Reading mutations in a nanobody against a DUF469 protein

The target, a DUF469 family protein from Methylophilaceae (possibly one domain of it): MEMSKSRSRRLRKKLHLDEFRELGFRLTLSWPRHPDEDTQDMLMEAWLDEVILPRRLAYAGWIDGGLIYRAYRGSADQADRQAVSAWWQQRDAGCLVVLSELVDIWHS

The starting nanobody: EVQLVESGGGLVQTGDSLRLSCAASGSSGNIALMAWFRQAPGKQRELVARVDFLGIAAYADFAKVRFTISRDTAKQTVYLQMSSLRPEDTAVYYCAVIFGLSPYWGQGTQVTVSS

Predicted structure:
């Protein structure tokens, strides 16, 4: 009789704990030829300032790609992936831009 | 290949403090994240805390008040300062790092907190 309520509470708590897994995603930038050093600095600074930092994300990588994850506790989400993709597409920087699916950054 | 060596585990009493260390060797570049996980018998491995290359830390709810993570980038070493230990903190504690977009794991160090 009480099993239904007890099971529901445990299921909700378990699903809540699963939401605390740290999801991130990977960016890959494939260049026919790397930009020069000044252009690399400009591009990296611009997208960090315009997308990553305002969204409380962090990026570990440089001009060829890297890992994107939440700077604070939590997970990146699809809106974050879309924002990163949109920035690079709009920039038309001369590279192929590939984003991974959301993955558990510790158990991929 | 990155190798991780944990130390500092042991048997302590409820209320005690303990400091875990984990040194990463074999990396020639930046480690994006360093973290501590724990696994109690019969339970899933769970994040305790992590700290990124900018020094920003994130903690599990149970660890927010009692535990502090820190890293020494020059030594490629991560620490976990644990205070006010409880029997529920008994677990194998694992060091983990993200290097080259991949996770690497230590073998773990046992922490046992007696009543």
């Amino acid at each position: 009789m009480e099993m239904s309520k007890s099971r529901s509470r445990r299921l909700r708590k378990k699903l809540h704990l699963d939401e605390f897994r740290e999801l991130g995603f990977r960016l890959t930038l494939s260049w026919p030829r790397h930009p020069d050093e000044d252009t690399q600095d400009m591009l990296m600074e611009a997208w960090l300032d315009e997308v990553i930092l305002p969204r409380r994300l962090a990026y570990a990588g440089w001009i060829d790609g890297g890992l994107i994850y939440r700077a604070y506790r939590g997970s990146a989400d699809q809106a974050d992936r879309q924002a990163v993709s949109a920035w690079w597409q709009q920039r038309d920087a001369g590279c192929l831009v590939v984003l991974s699916e959301l993955v558990d950054i510790w158990h991929s | 290949e990155v190798q991780l060596v944990e130390s500092g585990g042991g048997l302590v009493q409820t209320g005690d403090s303990l400091r875990l260390s984990c040194a990463a060797s074999g990396s020639s570049g930046n480690i994006a994240l360093m973290a501590w996980f724990r696994q109690a018998p019969g339970k899933q491995r769970e994040l305790v805390a992590r700290v990124d290359f900018l020094g920003i830390a994130a903690y599990a709810d149970f660890a927010k008040v009692r535990f502090t993570i820190s890293r020494d980038t020059a030594k490629q070493t991560v620490y976990l300062q644990m205070s006010s230990l409880r029997p529920e903190d008994t677990a194998v504690y694992y060091c983990a790092v993200i290097f080259g977009l991949s996770p690497y794991w230590g073998q773990g160090t046992q922490v046992t907190v007696s009543s």

The site on the target combines strand residues, including R26, Y59, A60, L67, Y69 and R70, with loop residues, including F20, E22, A71 to R73, I105 and W106. Numbering runs sequentially along each chain, without an antibody scheme, and all mutations are in the nanobody. Every structure and binding outcome here comes from a predictive model, not from measurement. Each mutant is made from the current lead, the best design so far, and compared with it.

Problem: Should Y59V, in CDR2, go into the affinity-maturation round?

Solution: It is optional; predicted binding seems unaffected. The nanobody's Y59 only grazes target R73, and valine makes no lasting contact, so the ring probably contributes little. The starting design remains the current lead.

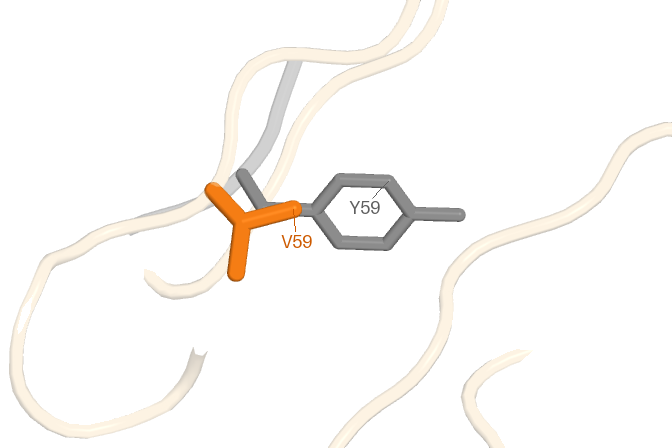
Y59V, with no target residue near enough to draw; close-ups show the old side chain in gray, the new in orange and target residues in blue. In every panel, a dashed line is a polar contact in that particular model; the text goes by what most predictions agree on, which may be fewer bonds.

Problem: Would a mutant combining L33D, F53M, V97I and I98F be expected to bind less well than the current lead?

Solution: Yes, far less well in the model, which finds no reliable binding arrangement. In the lead, L33 of CDR1 rests on target Y69 and W106, and F53 of CDR2 on target Y59 and A60. In CDR3, I98 lies against target W106, while V97 just brushes it. Burying aspartate between aromatic rings is a plausible cost, but no single mutation can be blamed.

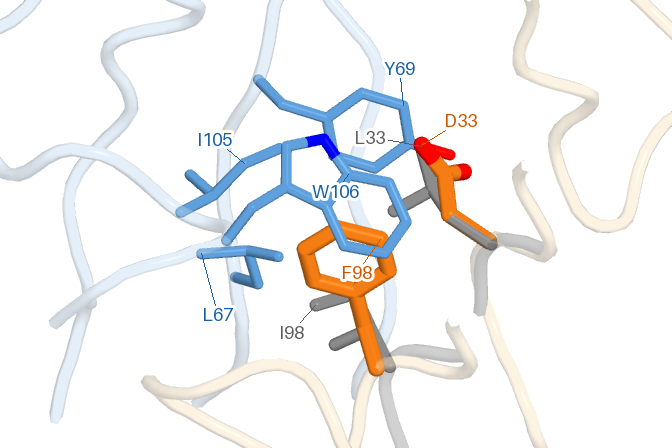
L33D and I98F laid onto the earlier design's pose, with target L67, Y69, I105 and W106.

Problem: Is the CDR2 mutant R50I worth pursuing for binding?

Solution: No, it is predicted to bind far worse. The nanobody's R50 forms a salt bridge with target E22 and hydrogen bonds to the backbone of target R70 and A71. Isoleucine can do neither, which probably explains why the mutant has no dependable placement.

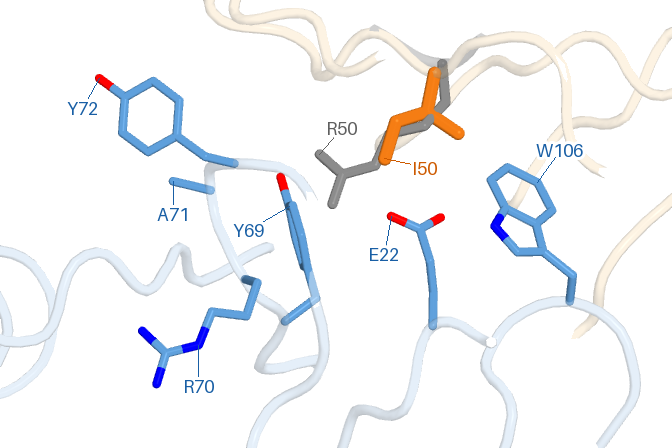
R50I laid onto the earlier design's pose, with target E22, Y69, R70, A71, Y72 and W106.

Problem: Should F53I, in CDR2, go into the affinity-maturation round?

Solution: No; it seems to undermine predicted binding. The nanobody's F53 spreads its ring over target Y59 and A60, whereas the mutant's position on the target is uncertain. Isoleucine is also hydrophobic, so the loss may reflect its shorter reach and lack of a flat face.

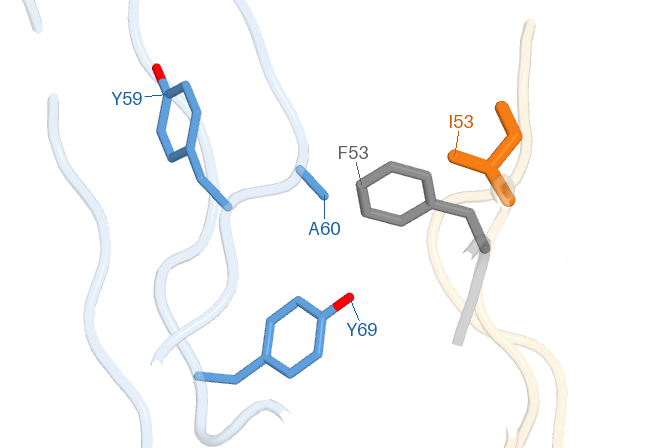
F53I with target Y59, A60 and Y69.

Problem: Would a mutant with A32I in CDR1 and Y59E in CDR2 be expected to bind less well than the current lead?

Solution: No, it is predicted to bind better, and it becomes the current lead. The nanobody's A32 hardly reaches target A60 and Y69, while isoleucine sits against both. Its E59 skims target R73, as the tyrosine did. Elsewhere, nanobody A58 gains contact with target Y72, and L101 loses target G66. Filling space at position 32 is a likely benefit, though this pair does not isolate it.

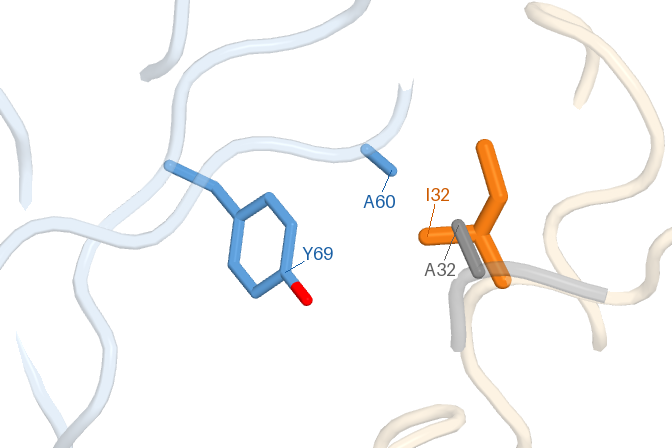
A32I with target A60 and Y69.

Problem: Is the CDR3 mutant with G100Q, L101Y, S102R and P103A worth pursuing for binding?

Solution: Yes, it binds better in the model, and all four mutations are carried forward. The nanobody's Y101 covers target R26, G66 and L67, adding G66 but giving up the backbone hydrogen bond that L101 made to R26. Its A103 meets target W106 as proline did, while positions 100 and 102 make no persistent contact before or after.

Nanobody I32 also gains target L67, R50 gains target W106, and F53 gains target Y59. In exchange, R50 loses its hydrogen bond to target A71, I56 leaves target Y72, and W105 leaves target H107. The broader tyrosine may help, but credit belongs to the set.

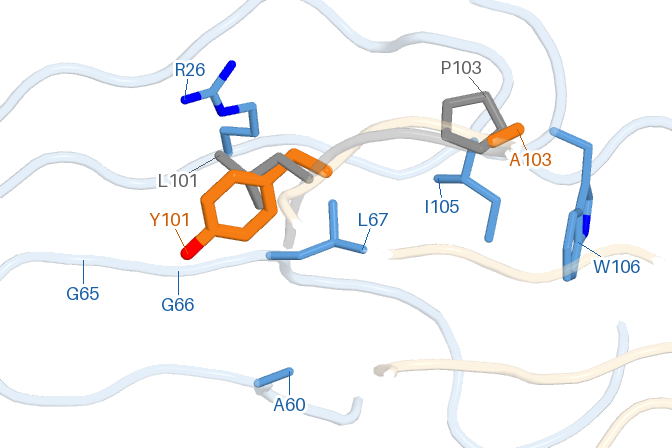
L101Y and P103A with target R26, A60, G65, G66, L67, I105 and W106.

Problem: Should F53V, in CDR2, go into the affinity-maturation round?

Solution: No; predicted binding weakens. Valine loses the ring's hold on target Y59 and A60, and the neighboring nanobody D52 loses its hydrogen bond and packing with target Y69. New contact between nanobody W105 and target W106 does not compensate. As with isoleucine, a short branched side chain seems unable to replace the ring.

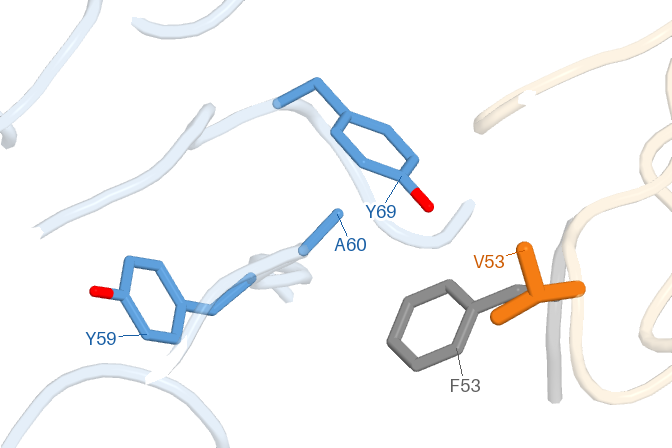
F53V with target Y59, A60 and Y69.

Problem: Would the CDR3 mutant I98S be expected to bind less well than the current lead?

Solution: Yes, much less well, with no convincing modelled complex. The nanobody's I98 nestles against target I105 and W106. Small, polar serine probably leaves this hydrophobic patch uncovered.

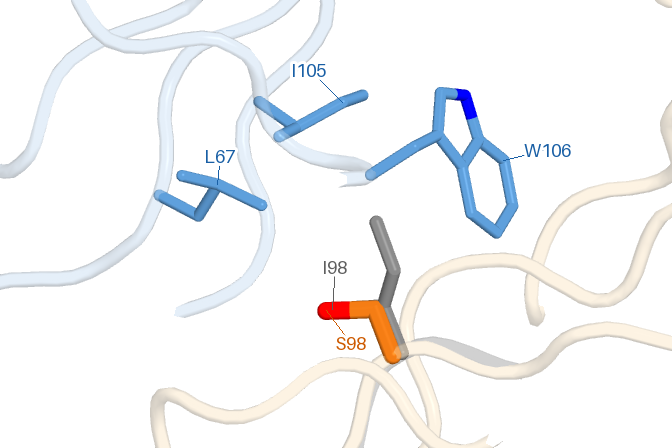
I98S laid onto the earlier design's pose, with target L67, I105 and W106.

Problem: Is the CDR3 mutant I98L worth pursuing for binding?

Solution: Not for binding, which is predicted to be about the same. Leucine preserves the nonpolar bulk and the contacts with target I105 and W106. Nanobody framework residues F37 and R45 pick up target F20, without a clear benefit. The current lead keeps I98.

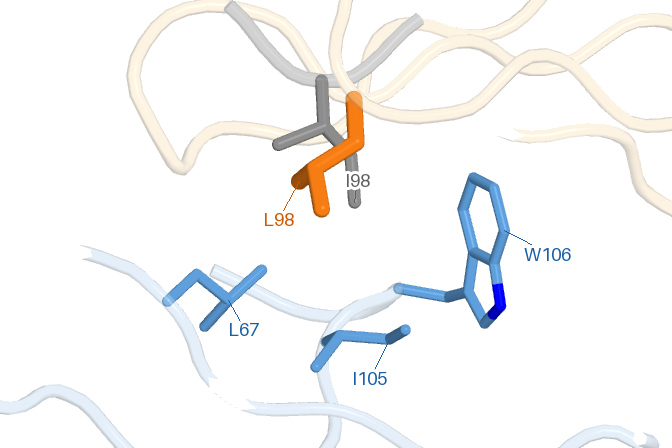
I98L with target L67, I105 and W106.

Problem: Should F53V and A58P in CDR2, together with A96F and A103E in CDR3, go into the affinity-maturation round?

Solution: No; predicted binding falls sharply, and the model cannot place the mutant reliably. In the lead, F53 contacts target Y59 and A60, A58 contacts target Y72 and R73, and both A96 and A103 contact target W106. F53V is unfavorable alone. Proline may further distort the backbone, and phenylalanine or glutamate may crowd the tryptophan, but these effects cannot be separated.

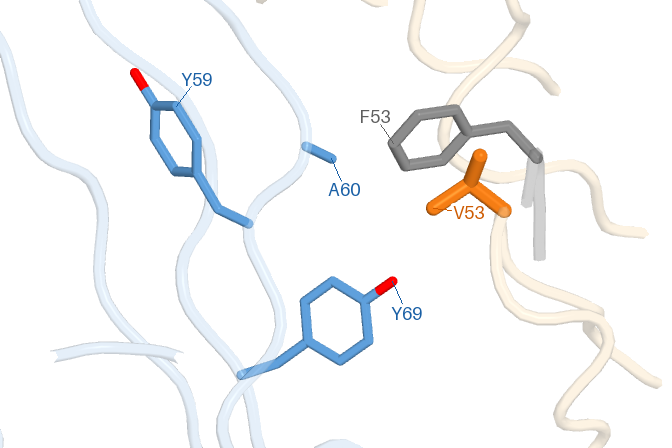
F53V with target Y59, A60 and Y69.

Problem: Would a mutant combining I32L, L33Y, F53T and A103G be expected to bind less well than the current lead?

Solution: Yes, far less well, and its modelled position is doubtful. In the lead, I32 contacts target A60, L67 and Y69, L33 contacts target Y69 and W106, F53 contacts target Y59 and A60, and A103 contacts target W106. Losing the ring at 53 probably hurts again, and tyrosine may be too large for position 33, though neither is tested separately here.

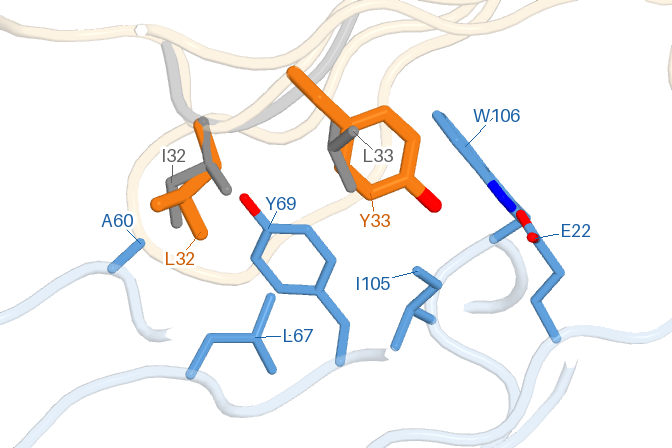
L33Y and I32L laid onto the earlier design's pose, with target E22, A60, L67, Y69, I105 and W106.

Problem: Is the CDR3 mutant A103D worth pursuing for binding?

Solution: No, it is predicted to bind far worse, without a trustworthy fit. The nanobody's A103 lies against target W106, as proline did earlier. Aspartate would have to shed water beside that ring, a likely penalty that could also apply to the glutamate tried here.

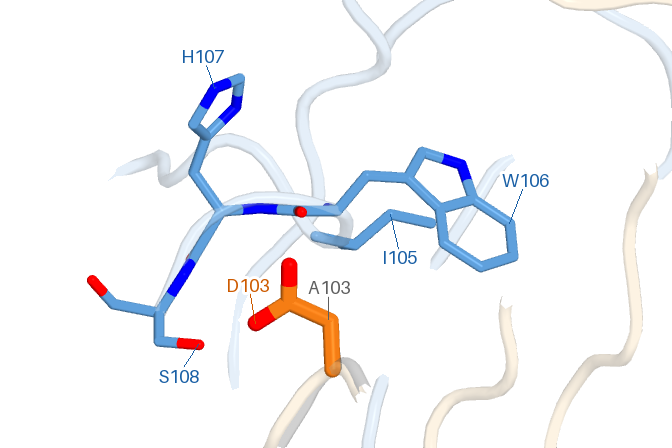
A103D laid onto the earlier design's pose, with target I105, W106, H107 and S108.

Problem: Should R50D, in CDR2, go into the affinity-maturation round?

Solution: No; it seems to undermine predicted binding severely, leaving no credible complex. In the current lead, R50 pairs with target E22, rests on target W106 and hydrogen bonds to the backbone of target R70 and Y72. Aspartate may repel E22, but neutral isoleucine fares badly too, so losing arginine's charge and hydrogen bonds is probably enough.

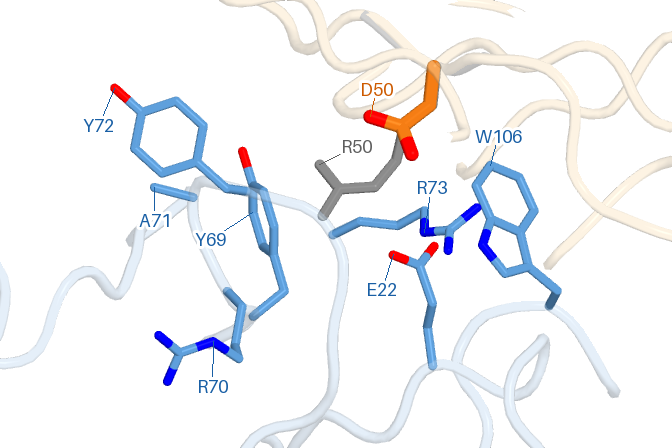
R50D laid onto the earlier design's pose, with target E22, Y69, R70, A71, Y72, R73 and W106.

Problem: Would the CDR2 reversion E59Y be expected to bind less well than the current lead?

Solution: No, about as well in the model, and E59 stays. Either residue only grazes target R73. This suggests that A32I supplied the earlier gain when paired with Y59E, although CDR3 has changed since.

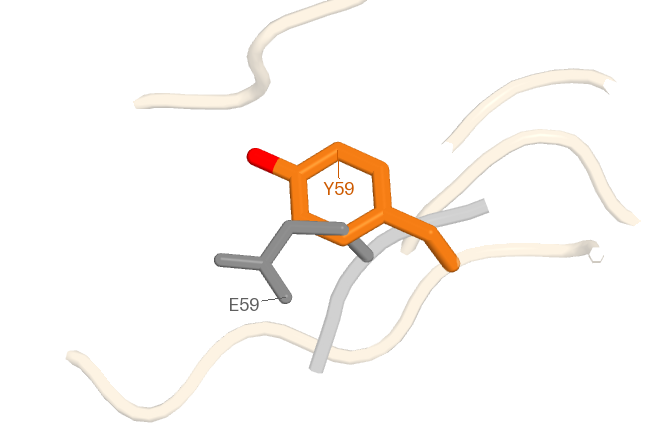
E59Y, with no target residue near enough to draw.

Problem: Is the CDR2 mutant A58I worth pursuing for binding?

Solution: Yes, it is predicted to bind better and becomes the current lead. The nanobody's A58 contacts target Y72 and R73, while isoleucine contacts only Y72. The backbone of nanobody E59 now hydrogen bonds to target R73, and F37 reaches target F20. Nanobody R50 gains target Y69 but gives up packing against target E22 and its hydrogen bond to target Y72. More nonpolar surface against the Y72 ring may drive the gain, helped by these shifts.

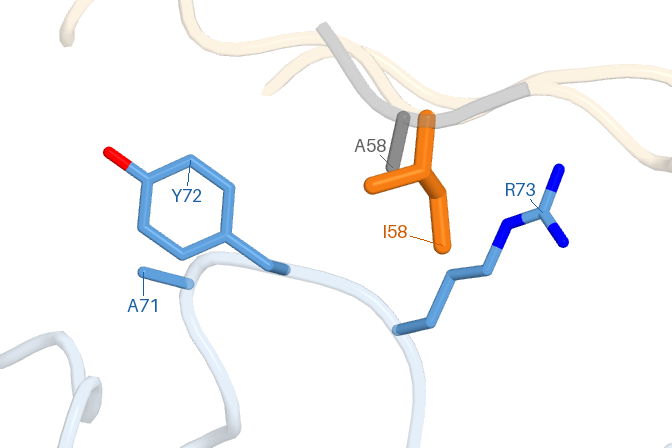
A58I with target A71, Y72 and R73.

Problem: With I58 in place, should I98L go into the affinity-maturation round?

Solution: No; this time it seems to weaken predicted binding, so I98 stays. Both side chains meet target I105 and W106, and the contacts do not explain the drop. A mutation that is neutral in one lead need not be neutral in another.

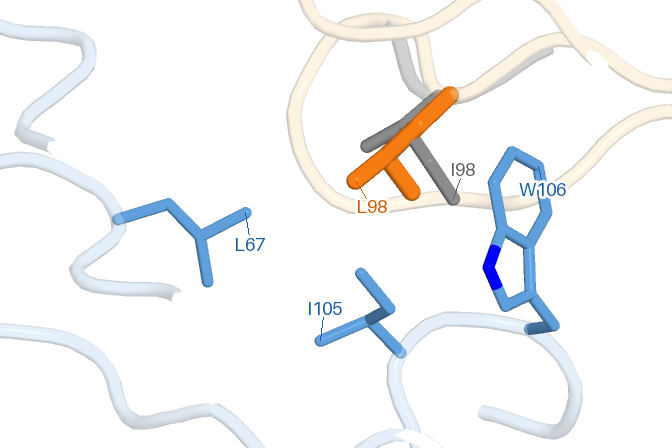
I98L with target L67, I105 and W106.

Problem: Would the CDR1 mutant L33I be expected to bind less well than the current lead?

Solution: No, it is predicted to bind better and takes the lead. Isoleucine keeps leucine's contacts with target Y69 and W106. Nanobody I56 gains target A71, and Y101 adds a hydrogen bond to the backbone of target G66. Branching closer to the backbone may seat the nanobody more snugly.

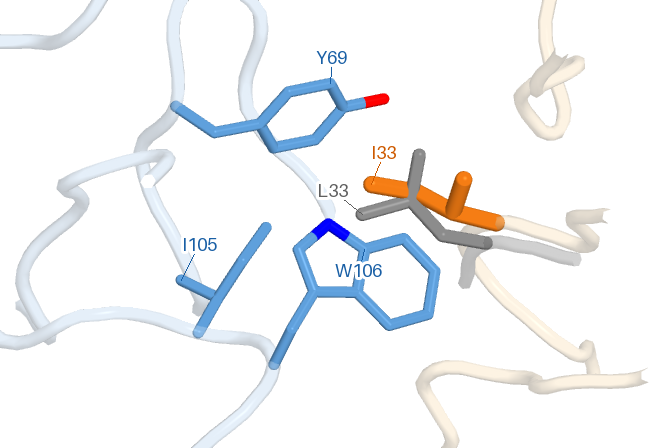
L33I with target Y69, I105 and W106.

This last mutant is the best design overall, with a confidently modelled interface and far better predicted binding than the start. It carries A32I, L33I, A58I, Y59E, G100Q, L101Y, S102R and P103A.

Its sequence: EVQLVESGGGLVQTGDSLRLSCAASGSSGNIIIMAWFRQAPGKQRELVARVDFLGIAIEADFAKVRFTISRDTAKQTVYLQMSSLRPEDTAVYYCAVIFQYRAYWGQGTQVTVSS

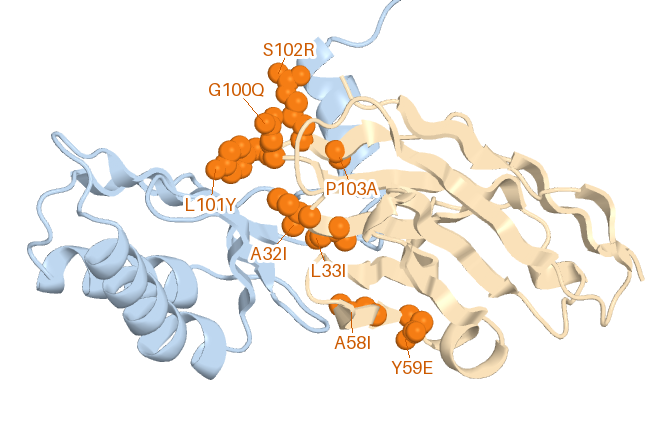
The final complex, with the target in pale blue, the nanobody in pale orange and side chains that differ from the start as orange spheres.

The predictions favor nonpolar cover for target W106 and Y69. On the nanobody, that means isoleucine at 32, 33 and 98, with a small uncharged residue at 103, supported around the tryptophan by A35, F37, A96 and W105. They also favor arginine at 50 for target E22 and the nearby backbone, phenylalanine at 53 for target Y59 and A60, and isoleucine at 58 for target Y72. Nanobody Y101 fits over target R26, G66 and L67, though it is only tested in combination. The nanobody's D52 hydrogen bond to target Y69 and D61 salt bridge to target R73 are present at both start and finish, but neither residue is mutated.

Nanobody position 59 tolerates varied side chains. The predictions argue against replacing R50, swapping the F53 ring for a short branched side chain, or bringing serine at 98 or an acid at 103 up against target W106.